Interviewer: A glutamate in a loop of YbgC, an acyl-CoA thioesterase from Helicobacter, sits against a pair of arginines on our starting nanobody.

The target sequence is: MRCRVYYEDTDSEGVVYHANYLKYCERARSEFFFKQNVLPENEEGVFVIRSIKADFFTPASLGQVLEIRTQIKELRKVFVVLFQEIYCIQNASLEPMKPFKVFASEIKFGFVNRSTYSPIAIPKLFKELLNAI

The starting nanobody is: QVQLQESGGGSVQAGGSLRLSCVASGSTSSIIRMDWYRQAPGKQRELVAGITRRGYTYYGDFVKGRFTISRDNAKNTVYLQMDSLKPEDTAVYYCAANVGGYSGGGSTYWGHGTQVTVSS

In silico complex, binder last:
Amino acid sequence: MRCRVYYEDTDSEGVVYHANYLKYCERARSEFFFKQNVLPENEEGVFVIRSIKADFFTPASLGQVLEIRTQIKELRKVFVVLFQEIYCIQNASLEPMKPFKVFASEIKFGFVNRSTYSPIAIPKLFKELLNAI
Amino acid sequence: QVQLQESGGGSVQAGGSLRLSCVASGSTSSIIRMDWYRQAPGKQRELVAGITRRGYTYYGDFVKGRFTISRDNAKNTVYLQMDSLKPEDTAVYYCAANVGGYSGGGSTYWGHGTQVTVSS
């Protein structure tokens, strides 16, 4: 998934506020479901975040184009671990450039019953969508 | 609206040092970050180092502690101290200024580049 850095994503100095990297990552992983006209939830259950480990490298700034890259690290019956990286692939100029790493995170999701929050099996459809990443 | 002039390039033997300078002029108050890029023949430009307005510094993975970016705000100048140079560092080094504000949307301005040649 690709997106541009806009004013709303930046602090007063034009650099992306660090929490917004998690927003870009969320949009990227949700798009794997939305592209198939599927919500990442059903009547029985929903994904919940269990943990996030994040690393920050080179900051992104206003007008740059970012690419969010998502990989499955682990997929089990009741949880999934994703590894998401953000690269800057373009400055605000047209000069071709080598991408550079901006952000990386490892995110663990549990699939849980909506009412009890107890772990339940990830639906087969959701496992298939996740494996197609 | 922003003009950049690099200097300090040249030829050195492997293991040597160079200090690059980039002087900014024009609408310098709109600059949000200053970066050094390099481009070897047949390759894409790659980020070497940069510094934000607030002084946060960052480096490309390949730098591995050999280069240091700094600045002098009174002179609108950014410096790149390059130590332990390797033949693989041979490239044209470009200064880049990323600007925000007035016209909306960020713009990137580039200097003309300065050649660095490291011989084995």

Numbering sequentially along each chain, that glutamate is target E13. What else forms the interface?

Designer: While the nanobody's CDR2 loop meets E13, CDR1 reaches target G14, P59 and S61, and CDR3 meets target Y7, N91 and A92. The framework lies along the target's N91 to F100 stretch. All structures and binding effects here are model predictions, so experiments might disagree. Each variant is compared with the baseline, the best design so far.

Interviewer: Would the R33Y variant bind more weakly than the start, or more strongly?

Designer: More weakly, by prediction. Binder R33, in CDR1, hydrogen-bonds to target S61 and the backbone of target P59. With tyrosine, the nanobody cannot be placed reliably. A rigid ring probably cannot reproduce arginine's bonds, so R33 stays.

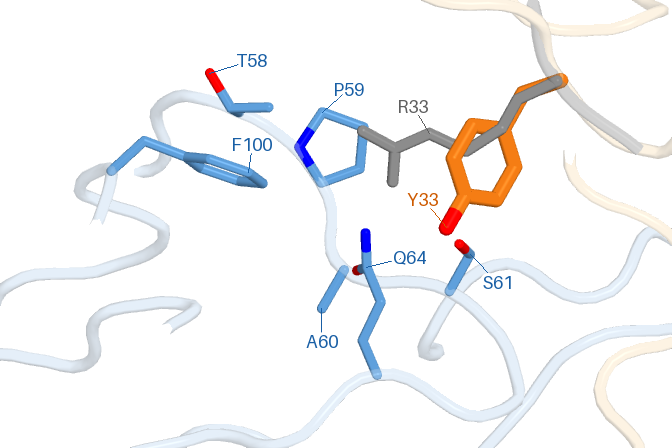
R33Y laid onto the earlier design's pose, with the old side chain gray, the new one orange, and target residues including P59, S61 and Q64 blue. Here and below, any dashes link polar atoms that lie close in one sampled model; the text follows the consensus of the predictions, so the two can differ.

Interviewer: Does T108S improve binding, or is it a liability?

Designer: It's a predicted liability. Binder T108, in CDR3, rests against target N91 and hydrogen-bonds to the target's A92 backbone. Serine keeps the hydroxyl, yet the pose becomes uncertain. Threonine's methyl may supply packing and orient that hydroxyl, and threonine stays.

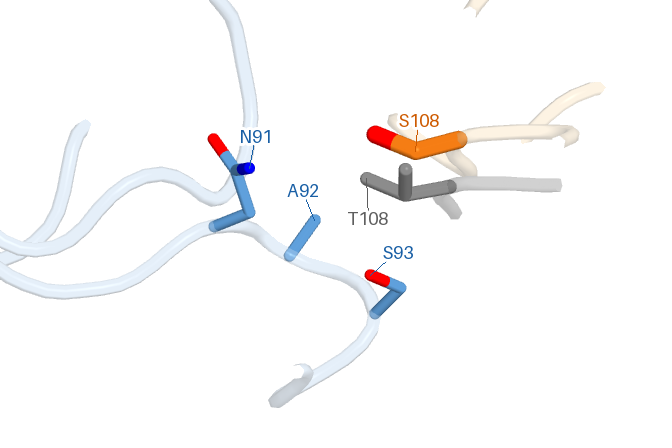
T108S beside target N91, A92 and S93.

Interviewer: Describe the change in predicted affinity from R53I.

Designer: Predicted affinity falls, so the substitution is dropped. Binder R53, in CDR2, lies against target E13 and forms a salt bridge with it. Isoleucine gives no dependable pose, plausibly because a hydrocarbon offers that carboxylate no partner.

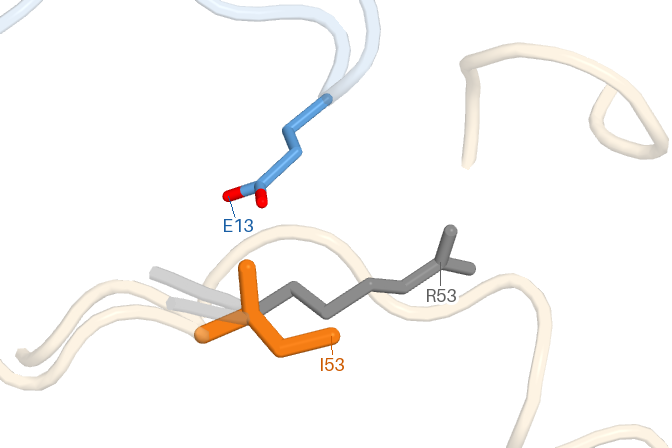
R53I beside target E13.

Interviewer: Next door, would R54K bind more weakly or more strongly?

Designer: Probably neither; the predictions are roughly equal. Binder R54 hydrogen-bonds to target S12 and salt-bridges to target E13. Lysine still touches E13 but pairs with target D11, so this acidic loop seems to accept either positive side chain. The baseline keeps arginine.

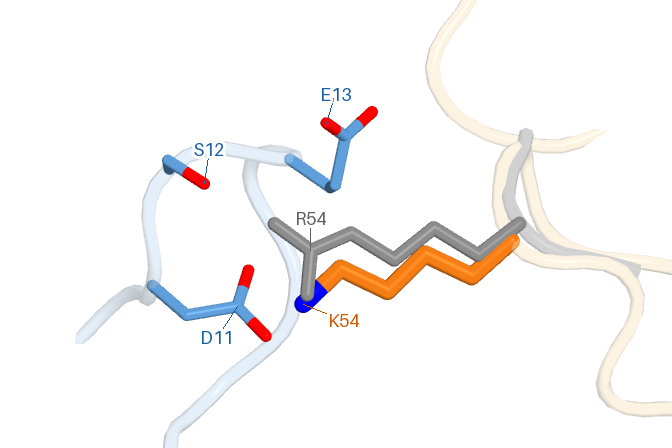
R54K with target D11, S12 and E13.

Interviewer: Do G106A and S107N together improve binding, or are they a liability?

Designer: They improve predicted binding, and both enter the baseline. In CDR3, glycine only grazes target L62, whereas alanine's methyl settles against it. Binder position 107 hardly reaches target A92 either way, but binder T108 gains a backbone-to-backbone hydrogen bond with A92. The hydrophobic contact is a plausible cause, though the substitutions' effects cannot be separated.

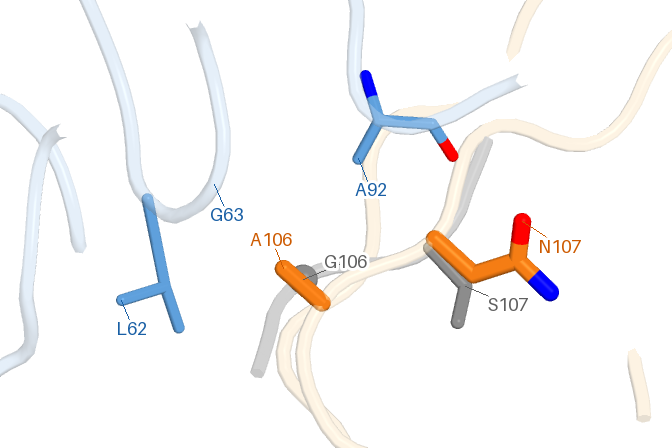
G106A and S107N with target L62, G63 and A92.

Interviewer: What happens to predicted affinity with Y102F, N107F and T108S?

Designer: It holds steady, and the baseline stands. Binder F102 loses a faint touch on target Y7, F107 leans on target A92, and S108 gives up threonine's hydrogen bonds to A92. Binder N98 replaces Y37 in bonding to target N91, binder W110 packs against target S93, and binder A106 loses its packing on target L62. Gains and losses appear to cancel.

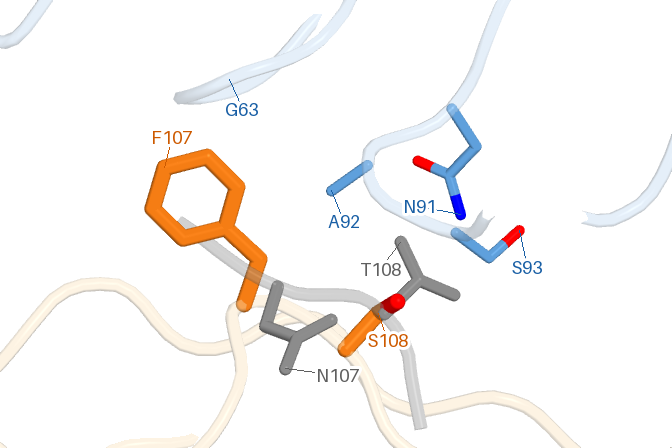
T108S and N107F with target G63, N91, A92 and S93.

Interviewer: Would a variant with R54N, N98D and A106G bind more weakly or more strongly?

Designer: More weakly, the model suggests, so none is kept. Binder N54 still touches target E13, and D98, in CDR3, gains a hydrogen bond to target S61. But G106 surrenders the packing on target L62, and binder T108 loses its bonds to target A92. Those losses may outweigh the new bond.

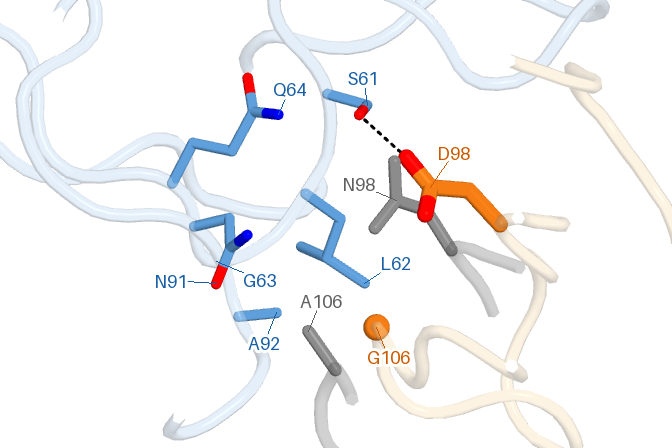
N98D and A106G with target S61, L62, N91 and A92.

Interviewer: Do R33N, T52K and N107V help or hinder?

Designer: They're a large predicted liability and are discarded. In the baseline, binder R33 bonds to the target's P59 backbone, while binder T52 only skims target V15 and P59, and N107 skims target A92. The variant has no trustworthy pose. Asparagine may be too short at 33, or lysine awkward beside nonpolar residues.

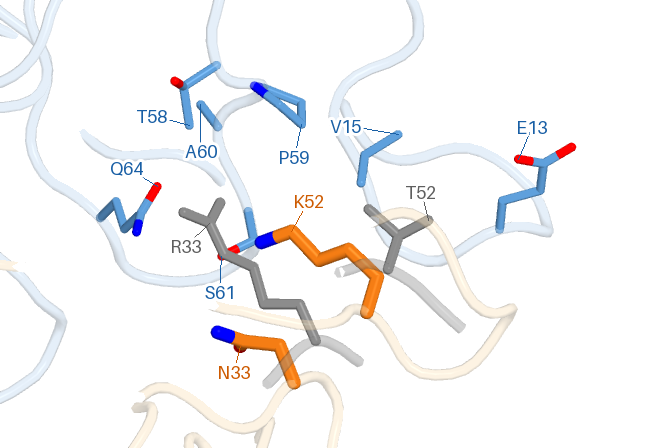
R33N and T52K with target E13, V15, P59 and S61.

Interviewer: Describe the change in predicted affinity from R33K.

Designer: It rises, and K33 joins the baseline. Lysine trades arginine's bond to the target's P59 backbone for packing against target S61. At target E95, binder W110 gains a hydrogen bond while binder R45 loses its salt bridge. These exchanges don't clearly explain the gain.

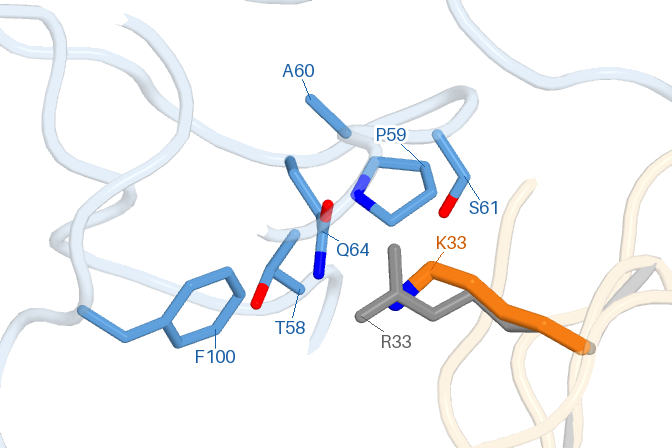
R33K with target P59, S61 and Q64.

Interviewer: Would I32S with N107W bind more weakly or more strongly?

Designer: Far more weakly, by prediction, so neither stays. Binder S32 still meets target G14, and W107 reaches target A92 no better than asparagine. Hydrogen bonds vanish between binder T108 and the target's A92 backbone, and between binder W110 and target E95. Shrinking a hydrophobic CDR1 residue while adding unused bulk to CDR3 may disturb the fit.

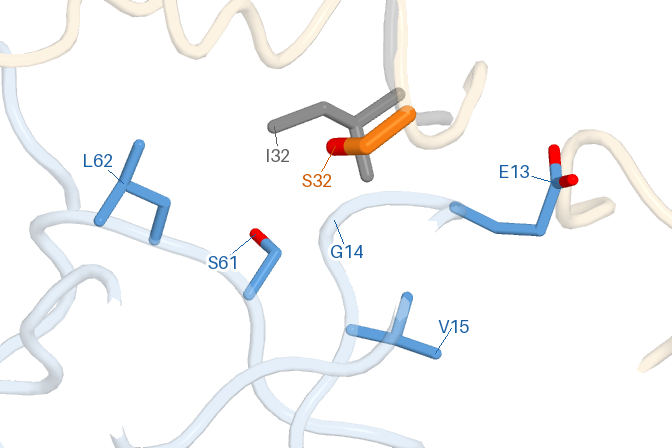
I32S with target E13, G14 and L62.

Interviewer: Is G100F an improvement or a liability?

Designer: A large liability in the model, so glycine stays. Binder G100, in CDR3, just brushes target L62, and phenylalanine leaves the pose unresolved. The loop may need glycine's small size or backbone freedom.

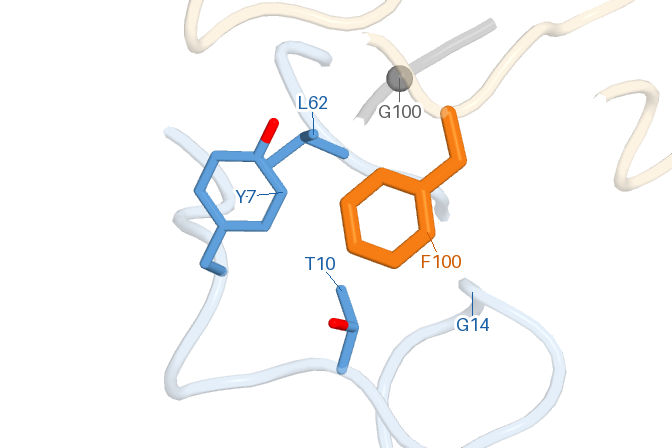
G100F with target Y7, T10, G14 and L62.

Interviewer: How does predicted affinity respond to G101Y, Y102P and T108A?

Designer: It falls steeply, with no reliable pose, and the set is rejected. Binder G101 and Y102 have only glancing contact with target Y7, but T108 fits against target N91 and bonds to target A92. Losing its hydroxyl could matter, as could reshaping the loop with the other substitutions.

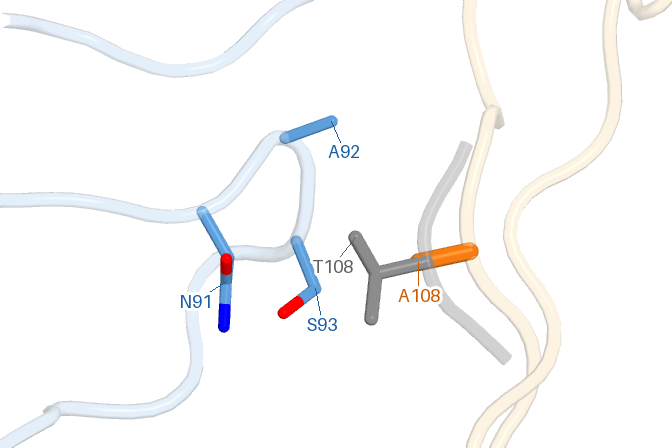
T108A with target N91, A92 and S93.

Interviewer: Would N98D alone bind more weakly or more strongly?

Designer: Far more weakly, as computed, so it is dropped. Binder N98 scarcely meets target S61, Q64 and N91, while aspartate hydrogen-bonds to S61 and Q64. However, binder K33 loses its packing on S61, and binder Y37 and T108 lose their hold on N91. The new bonds seem to come at their neighbours' expense.

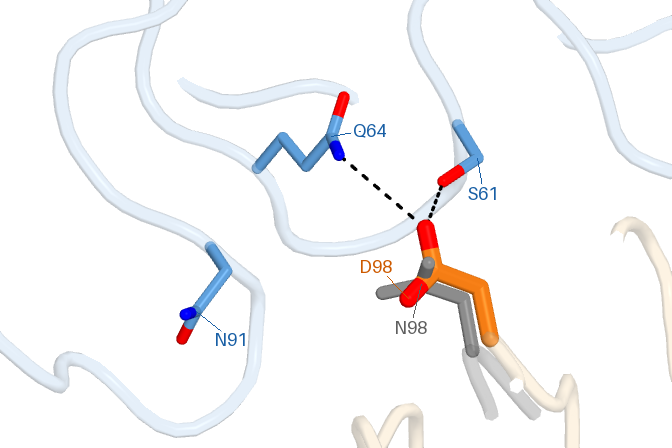
N98D with target S61, Q64 and N91.

Interviewer: Do T28V, K33R and Y102P improve binding, or are they a liability?

Designer: They improve predicted binding and make the new baseline. The restored binder R33 bonds to target S61, Q64 and the P59 backbone. Binder P102 rests on target Y7, which tyrosine only grazes, while position 28, in CDR1, still makes no steady contact. Binder I32 also reaches target L62, N98 bonds to target N91, and R45 regains its salt bridge to target E95. Since lysine beats arginine on an earlier baseline, the preference at 33 may depend on context, or the other substitutions may carry the gain.

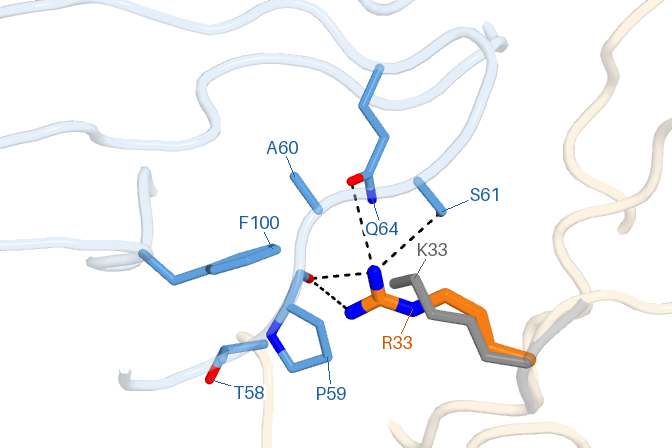
K33R with target P59, S61 and Q64.

Interviewer: Describe the change in predicted affinity from R54G, G100A and G101S.

Designer: It falls sharply, and the baseline stands. Glycine removes the charge that pairs binder R54 with target D11 and E13. The other substitutions add side chains where CDR3 passes lightly over target Y7 and L62. Either change might hurt, but no credible pose emerges to distinguish them.

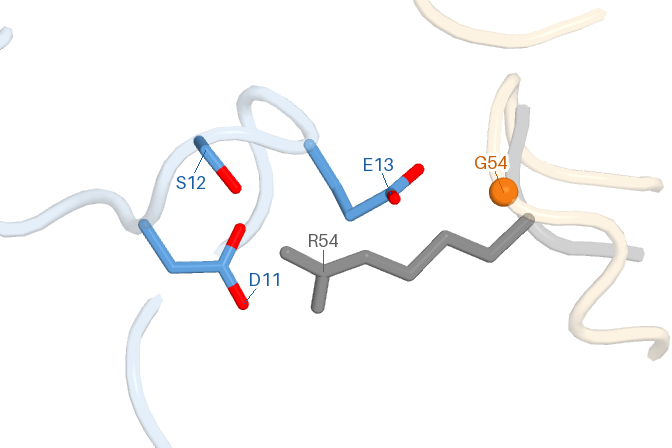
R54G with target D11, S12 and E13.

Interviewer: Would R54K, Y56R and T108S together bind more weakly or more strongly?

Designer: Much more weakly, the model predicts, so none is kept. Binder K54 touches target E13 without arginine's salt bridges, and R56 lies on target P59 as tyrosine does. Binder S108 shifts to target S93, abandoning the bonds to target A92. Binder R33 and N98 also lose bonds to target Q64 and N91, respectively. New hydrogen bonds to target E13 and Y7 apparently fail to compensate.

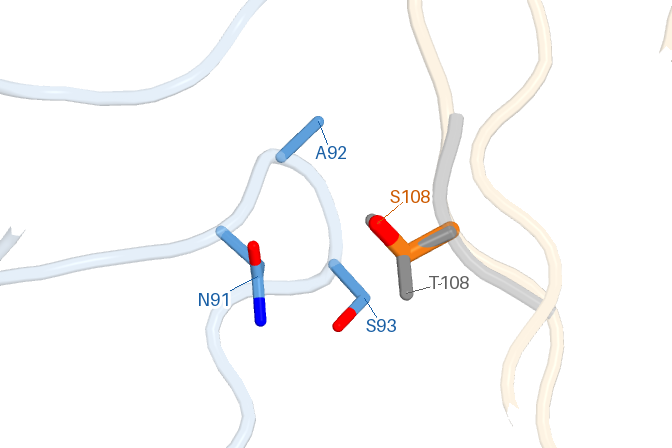
T108S with target N91, A92 and S93.

Interviewer: Does N98D with G100F help or hinder?

Designer: The pair is a large predicted liability and is discarded. The binder's new phenylalanine does press against target Y7, G14 and L62. But binder I32 loses its packing on L62, D98 and Y37 no longer bond to target N91, and R33 loses its bond to target Q64. The ring may be displacing useful contacts.

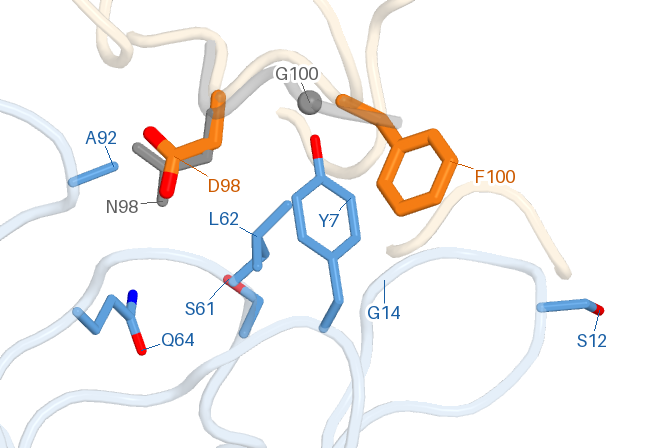
G100F and N98D with target Y7, G14, S61, L62 and Q64.

Interviewer: What does N98D alone do to predicted affinity on this baseline?

Designer: It holds steady, and asparagine stays. The same bonds to target N91 and Q64 disappear, but binder Q44, T52 and R54 gain contacts with target K98, V15 and E13, respectively, perhaps compensating. This points to G100F as the problem in the pair, and shows that the cost of N98D depends on the surrounding sequence.

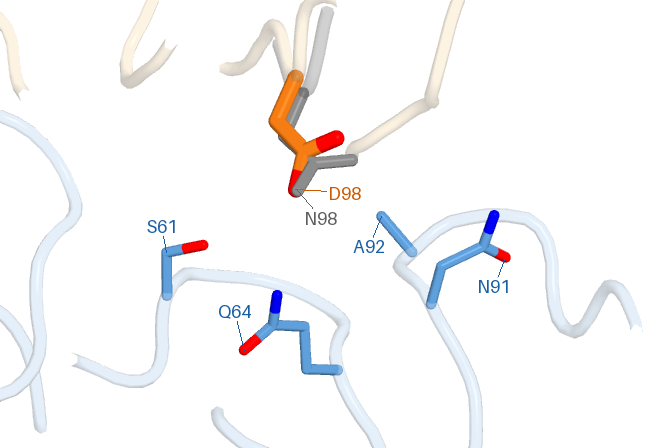
N98D with target S61, Q64, N91 and A92.

Interviewer: Which design comes out best overall?

Designer: The one carrying T28V, Y102P, G106A and S107N. Its predicted binding is far better than the start's, and its interface is modelled with confidence.

Its sequence is: QVQLQESGGGSVQAGGSLRLSCVASGSVSSIIRMDWYRQAPGKQRELVAGITRRGYTYYGDFVKGRFTISRDNAKNTVYLQMDSLKPEDTAVYYCAANVGGPSGGANTYWGHGTQVTVSS

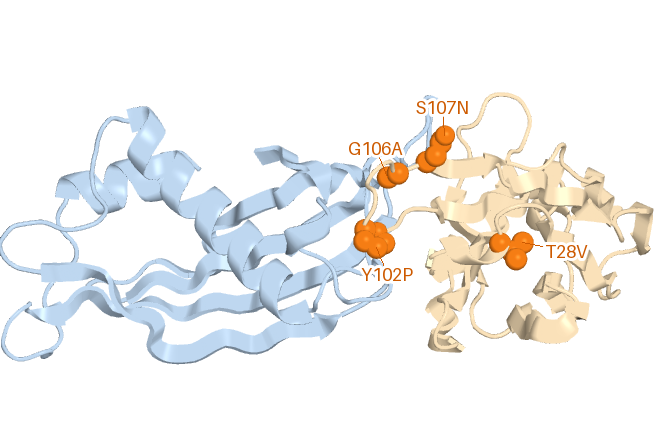
The whole final complex, with the target pale blue, the binder pale orange, and side chains that differ from the start as orange spheres.

Interviewer: What does this target want from a binder?

Designer: The predictions favor positive side chains at binder 53 and 54, facing the target's D11 and E13 loop, and arginine or lysine at 33, beside target S61. They favor threonine at 108 for packing and hydrogen bonding along target N91 and A92. Compact nonpolar residues appear to suit CDR3, with A106 on target L62 and P102 on target Y7, though each arrives alongside other substitutions.

Binder Y56 and Y58 cover target P59, and framework residues Y37, Q44 to L47 and W110 supply much of the remaining interface, although no variant substitutes the framework.

The predictions argue against bulk at binder 100, uncharged replacements at 33, 53 or 54, and trimming T108. Aspartate at 98 is neutral at best: a new hydrogen bond or packed ring seems to be worth little when it costs the contacts around it.